# Fitting a minibinder to a helix on an archaeal DUF4258 protein

The surface this binder covered was a short helix with exposed methionine and isoleucine side chains, bordered by glutamates and a run of lysines. It belonged to the target, a DUF4258 domain-containing protein from Archaea.

Target sequence: MKNAQEKYLEGLKRKLATYTKKDIQFNEPHFTQQMIMREGKKKEVIYHLLNPEKLVYAYKQEGKYGDTVHSLHFKVNEVRTLRLPVIFDRNNKKSLYILTYIMRYRSWQNMIKKKDEY

The starting design was a helical minibinder of 69 residues: GLSPEEQRRLALFLLMIQRFRRYLRSEDDGEDRAEAIRAFRAMLEENYDFYRRFNGNANDIEDFLRYLQ

Co-folded model of the target and the binder:
Amino acid sequence: MKNAQEKYLEGLKRKLATYTKKDIQFNEPHFTQQMIMREGKKKEVIYHLLNPEKLVYAYKQEGKYGDTVHSLHFKVNEVRTLRLPVIFDRNNKKSLYILTYIMRYRSWQNMIKKKDEY
Amino acid sequence: GLSPEEQRRLALFLLMIQRFRRYLRSEDDGEDRAEAIRAFRAMLEENYDFYRRFNGNANDIEDFLRYLQ
Repeated sequence: MKNAQEKYLEGLKRKLATYTKKDIQFNEPHFTQQMIMREGKKKEVIYHLLNPEKLVYAYKQEGKYGDTVHSLHFKVNEVRTLRLPVIFDRNNKKSLYILTYIMRYRSWQNMIKKKDEY
Repeated sequence: GLSPEEQRRLALFLLMIQRFRRYLRSEDDGEDRAEAIRAFRAMLEENYDFYRRFNGNANDIEDFLRYLQ
């Protein structure tokens, strides 16, 4: 039985598959500062966005200017979850805009149970 | 003395310097390295007055800014 979350994730994976590396834009310098502070790598972020097999959870919310922000949760391993808030097709252009880098040292299931979505 | 909040901010600033130096040491030349240098410069400039106020000098920050030119 397929629920609304599963349908949403499937749609996100299909949409992500329509982008290439050239379409990805980062909110700099903030993104790089957050990534480096958390010992991340930009190539790893790009890999997950373009190969979203590890996308396990997501939610959406209204952003500052009415943009829909999708908070994507990628299972890095059993104890680490990469969260990327993104905006699709800003200003009606083909683009994937990455707002910040968040690395959680918790499984995605634990994040859902505590409703800690930041 | 520094408040607990200011102590935490100082510790995070110093840790971030260490993290940027390690990243730049391991990252080969290219766009990713250049973007990291720009992000490091922005972070140093944002925290310059804070660090100088509590430490009385900012020579290591000024050295980093010069190095990143």

All structures and outcomes here were computed rather than measured, with each effect judged by comparing predicted interfaces.

In the starting model, the binder's first helix laid L15 and M16 against target M37, F20 against target Q33 and I36, and Y23 against target M35 and I36. Binder R19 reached across target I36 to E39. From the second helix, binder E35, A39 and A42 met target E28, T32 and P29, respectively.

A script chose the edits and applied them to the best design so far, here called the working design. Every edit was made in the binder.

## F20R and M43Q

The F20R, M43Q mutant was predicted to bind far less strongly than the working design. Binder F20 had rested on target Q33 and I36, while M43 only grazed Q33. Afterwards, the binder could not be placed reliably. Putting a charge where an aromatic ring had covered isoleucine was a plausible cause, though M43Q may have contributed.

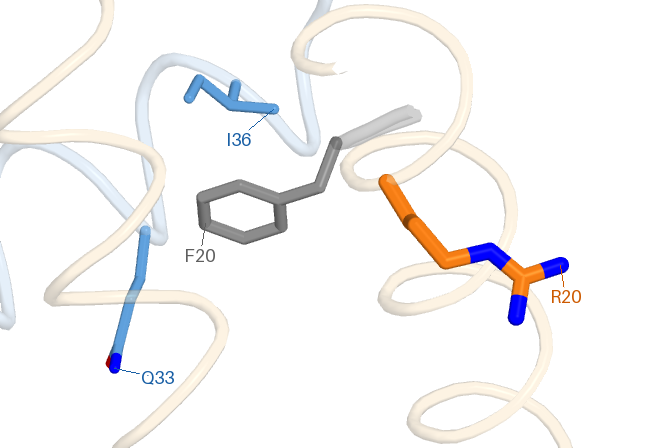
F20R overlaid on the earlier pose, with the old side chain in gray, the new one in orange, and target Q33 and I36 in blue. The close-ups each come from a single predicted structure, whose polar contacts are dashed; the text goes by what most predictions agree on, which may be fewer bonds.

## M16V and A36G

Taking on M16V and A36G brought a large loss of predicted binding. Binder M16 had leaned on target M37, and A36 had sat just within reach of target T32 and I36. The mutant gave no dependable complex. Valine has less reach than methionine, and both new residues favor helices less than the old ones, so packing and fold may both have suffered.

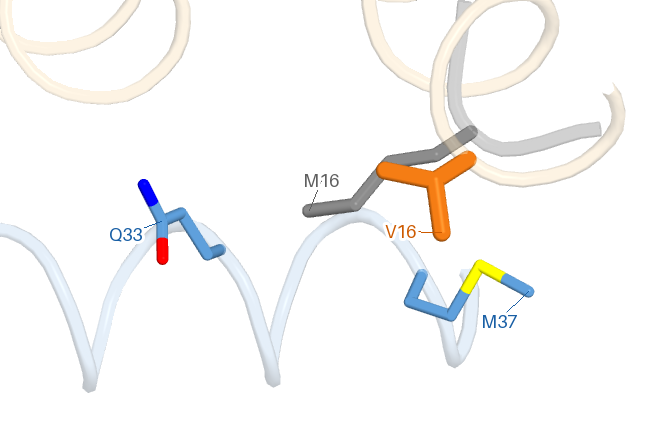
M16V overlaid on the earlier pose, beside target Q33 and M37.

## R19L and E35R

With R19L and E35R, the modelled complex formed far less readily. Binder R19 had lain against target I36, hydrogen-bonded to the backbone of M37 and formed a salt bridge with E39. Leucine can make neither polar interaction. Reversing the charge of binder E35 might have eased repulsion from target E28, but no trustworthy arrangement emerged to show whether it did.

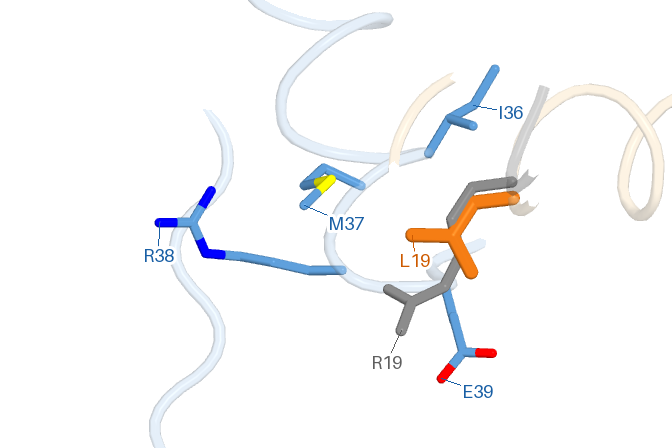
R19L overlaid on the earlier pose, with target I36, M37, R38 and E39.

## M16Y, R19F, F20Q and M43S

Assessed against the target, the mutant carrying M16Y, R19F, F20Q and M43S was computed to bind far more weakly than the working design. The first three edits replaced much of the binder's cover over target Q33, I36, M37 and E39, and its position became uncertain. Losing the arginine's charge and the ring at position 20 could each have mattered.

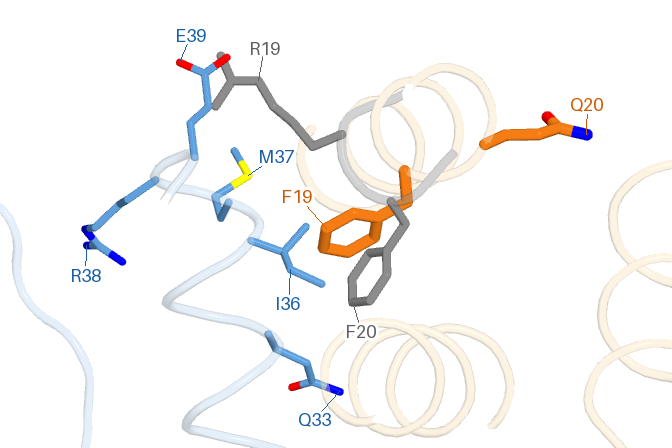
F20Q and R19F superimposed on the earlier pose, near target Q33, I36, M37 and E39.

## R19V, Y23K, E35R and A39Y

Giving the binder R19V, Y23K, E35R and A39Y resulted in a steep drop in expected binding. Besides R19, the binder lost the Y23 ring that had covered target M35 and I36. Binder A39 had nestled against target T32, close enough for a backbone hydrogen bond to Q33, so tyrosine may have been too bulky there. No reliable structure was available to confirm this.

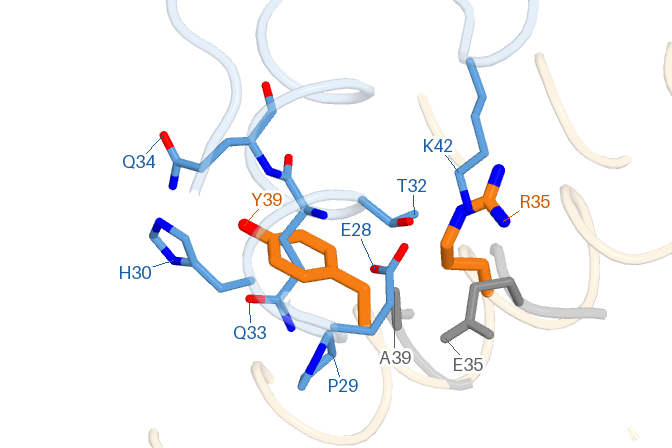
A39Y and E35R overlaid on the earlier pose, among target residues including E28, P29, T32, Q33 and K42.

## M16Y, R19F, D32N and E35D

After M16Y, R19F, D32N and E35D, the complex was predicted to form less readily. Binder Y16 spread beyond target M37 to Q33 and I36. Binder F19 lay on target I36, M37 and E39, but without arginine's hydrogen bond or salt bridge. Binder N32 settled against target K42, which D32 had only skimmed, and D35 formed a salt bridge with that lysine while staying near target E28.

Elsewhere, binder L15 lost target M37, and M43 took over from F20 against target Q33. The new contacts apparently did not repay those lost. Still, M16Y and R19F allowed a defined complex here, hinting that F20Q or M43S had deepened the earlier loss with the same pair.

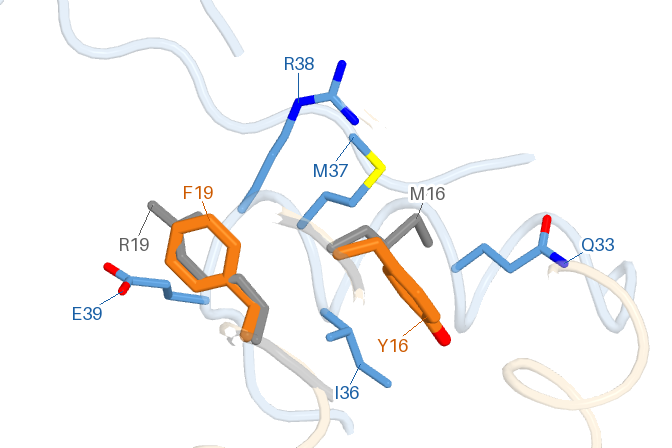
R19F and M16Y with target Q33, I36, M37, R38 and E39.

## L15V, R19E, Y23I and A39M

The L15V, R19E, Y23I, A39M mutant had far weaker predicted binding than the working design. It found no convincing position on the target. R19E put a negative charge where the binder had paired with target E39, probably turning attraction into repulsion. The other edits shortened side chains that had reached target M35, I36 and M37, and enlarged the one beside target T32.

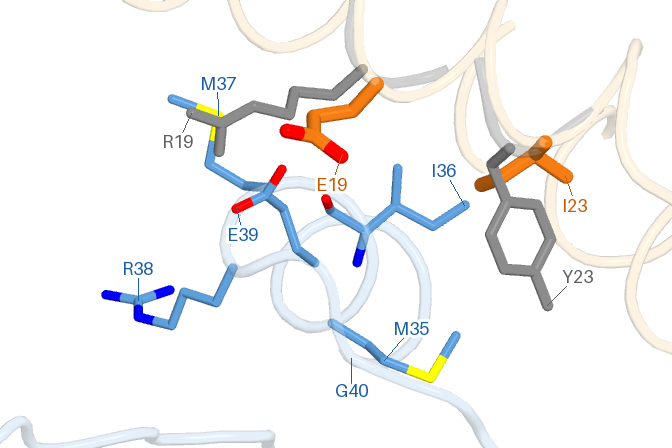
R19E and Y23I laid onto the earlier pose, along target M35 through G40.

## D28T and M43F

When the binder took on D28T and M43F, the result was an improvement in predicted binding. The contacts at these sites did not explain it. Binder position 28, in a loop, made no lasting contact with the target before or after, and F43 brushed target Q33 as lightly as methionine had. Either edit might have steadied the binder's own fold. Both were carried into the new working design.

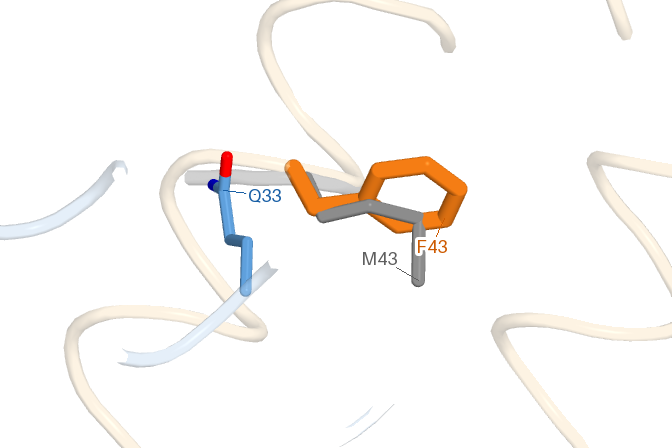
M43F beside target Q33.

## R19I and F20T

With R19I and F20T, the computed complex formed far less readily. In the updated working design, binder R19 had touched target I36, M37 and E39 and hydrogen-bonded to the M37 backbone, while F20 covered target Q33 and I36. The mutant's placement was unreliable. Its short, branched side chains probably could not span the same surface, and isoleucine has no side-chain hydrogen bond to offer.

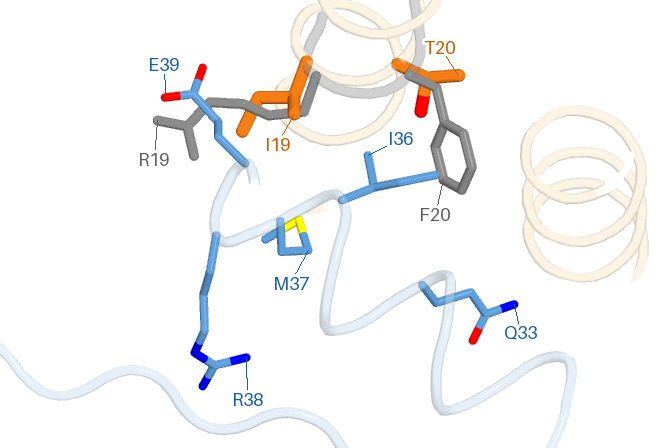
R19I and F20T with target Q33, I36, M37, R38 and E39.

## L12F, R19G, R22E and E27Y

The mutant combining L12F, R19G, R22E and E27Y was expected to bind far less strongly than the working design. Binder L12 and E27 had made only glancing contact with target M37 and K41, respectively, whereas R19 and R22 had both engaged target E39, the latter through a salt bridge. Removing one arginine and reversing the other's charge may explain why no credible complex emerged.

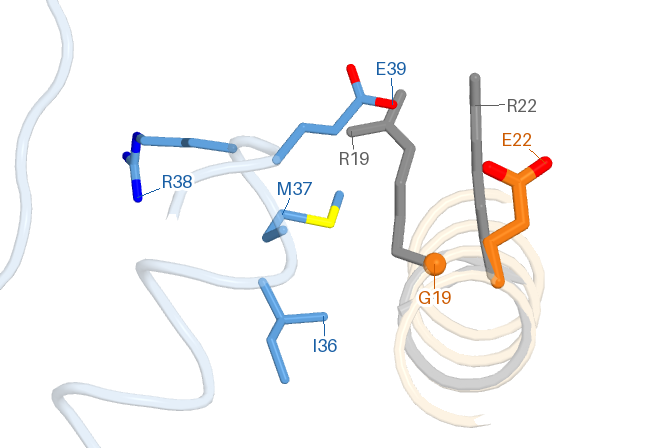
R19G and R22E overlaid on the earlier pose, facing target I36, M37, R38 and E39.

## L12H, F13I, F54N and D60R

Adopting L12H, F13I, F54N and D60R improved modelled binding. Binder H12 rested against target M37, which leucine had hardly reached. Nearby, binder M16 gained contact with target I36, while F20 let go of target Q33.

Binder positions 13, 54 and 60 had no consistent contact with the target in either design. A closer fit around target I36 and M37 was a reasonable explanation, but no single edit could be credited. All four joined the working design.

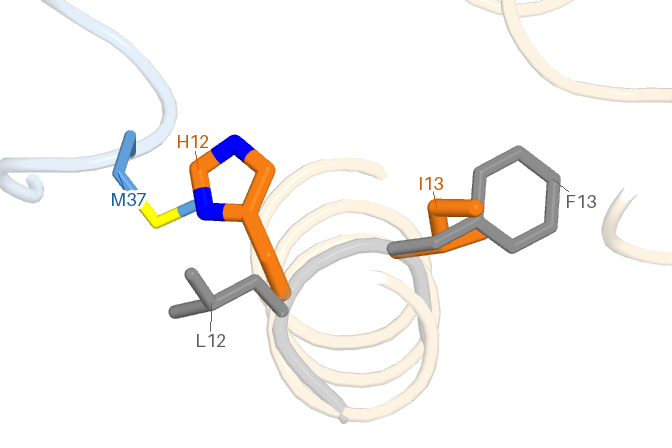
L12H and F13I, shown with target M37.

## R22K, D32G, A36S and F43R

Upon R22K, D32G, A36S and F43R, the predicted complex formed far less readily, and its geometry was left uncertain. Lysine kept the charge with which binder R22 had paired with target E39, though with less reach. The other three positions had touched the target only lightly, so their contacts explained little. Those edits may instead have unsettled the binder's second helix, where they all sat.

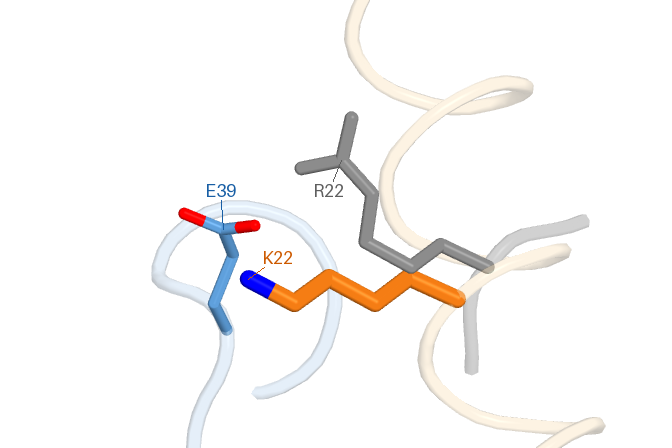
R22K superimposed on the earlier pose, next to target E39.

## H12I, R19Y, E35T and A36K

The H12I, R19Y, E35T, A36K mutant was computed to bind far more weakly than the working design. It could not be positioned with confidence. Binder H12 had met target M37, and E35 had met target E28. Tyrosine could not reproduce the salt bridge from binder R19 to target E39, and lysine at position 36 may have crowded target T32 and I36.

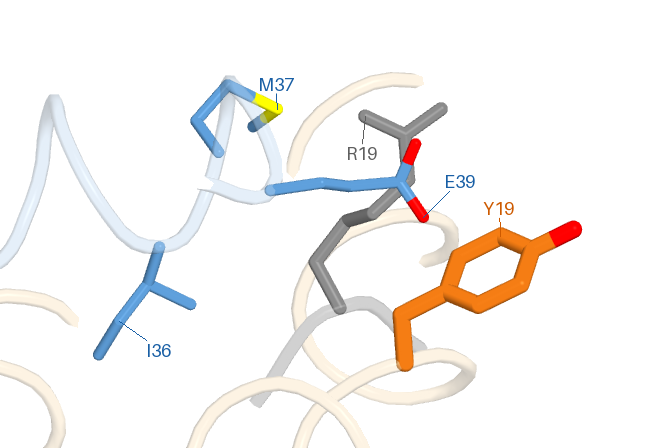
R19Y overlaid on the earlier pose, with target I36, M37 and E39.

## E35Q and F43M

Taking on E35Q and F43M cost the binder predicted affinity. Binder Q35 stayed against target E28 without the like-charge pairing, and M43 grazed target Q33 as phenylalanine had. Elsewhere, binder F20 regained target Q33, but M16 lost target I36, A39 lost target P29, and D29 lost its salt bridge to target K43.

Together with the earlier gain from D28T and M43F, this suggested that phenylalanine helped seat the binder, although position 43 was never changed alone.

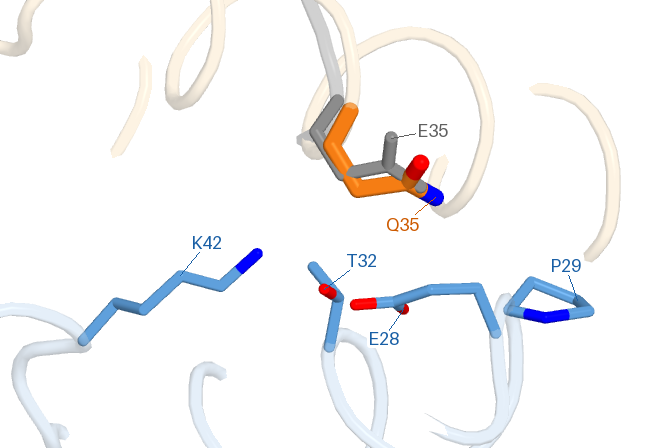
E35Q among target E28, P29, T32 and K42.

## E35K, A36M, A42T and F43N

With E35K, A36M, A42T and F43N, the complex was expected to form far less readily. Lysine offered an opposite charge to target E28, yet no well-defined binding mode resulted. Binder A42 had sat against target P29, and A36 near target T32 and I36, so larger residues may have held the helices apart. Losing the ring at binder position 43 may have added to the damage.

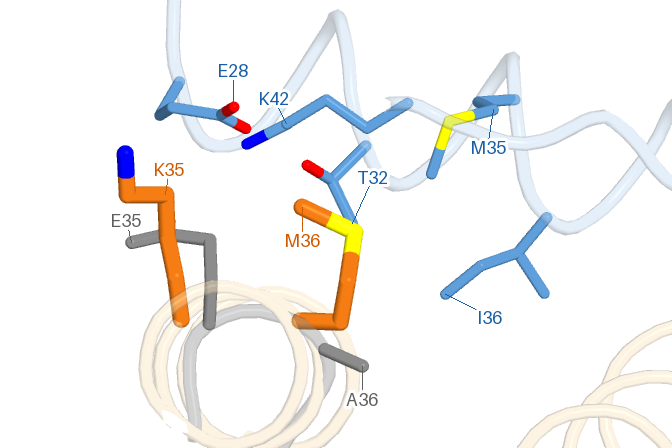
A36M and E35K laid onto the earlier pose, with target E28, T32, M35, I36 and K42.

## H12L, S26E, N54Y and E62M

The mutant with H12L, S26E, N54Y and E62M was predicted to bind less strongly than the working design. Back as leucine, binder position 12 again hardly reached target M37. S26E exchanged a hydrogen bond to target K41 for a salt bridge, while binder positions 54 and 62 remained without stable target contacts. The result fitted a useful role for H12, without isolating it.

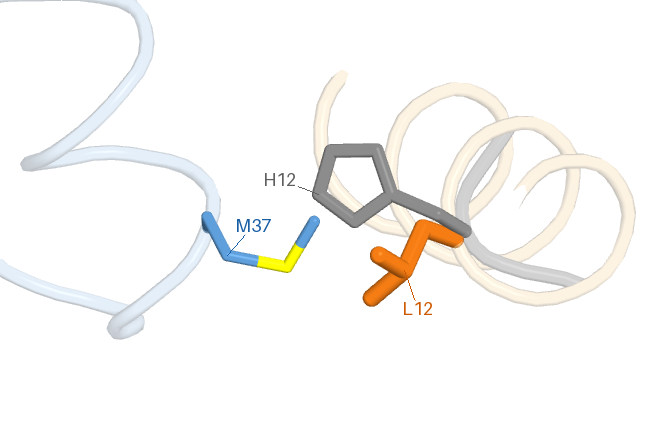
H12L beside target M37.

## The resulting design

The best design overall carried D28T and M43F together with L12H, F13I, F54N and D60R. Its predicted binding was far better than that of the starting design, and its interface was modelled with confidence.

Final sequence: GLSPEEQRRLAHILLMIQRFRRYLRSETDGEDRAEAIRAFRAFLEENYDFYRRNNGNANRIEDFLRYLQ

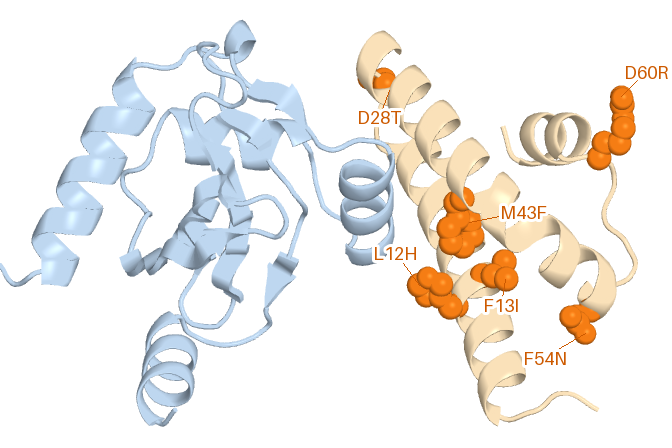
The whole final complex, with the target in pale blue, the binder in pale orange and the side chains that differ from the start as orange spheres.

## What this target wants from a binder

The predictions favored a largely hydrophobic helix face over target M35, I36 and M37. Binder H12, L15 and a long, flexible M16 gathered around M37, while the aromatic F20 and Y23 covered I36, with Y23 also reaching M35. Arginine suited binder position 19, where it combined packing with a hydrogen bond to the target backbone and a salt bridge to E39. Every mutant that replaced it fared worse, although each carried other edits too.

At the rim, the favored design matched polar partners: binder R22 with target E39, S26 and E27 with target K41, and D29 with target K43. On the second helix, it kept small alanines at 36, 39 and 42 and had phenylalanine at 43, whose apparent benefit was probably indirect.

The predictions argued against combinations that put polar residues at binder positions 20 or 43, enlarged those alanines, or placed acids opposite target E39. Even replacing binder E35, despite its like-charged neighbor in target E28, brought no predicted gain in any combination tried.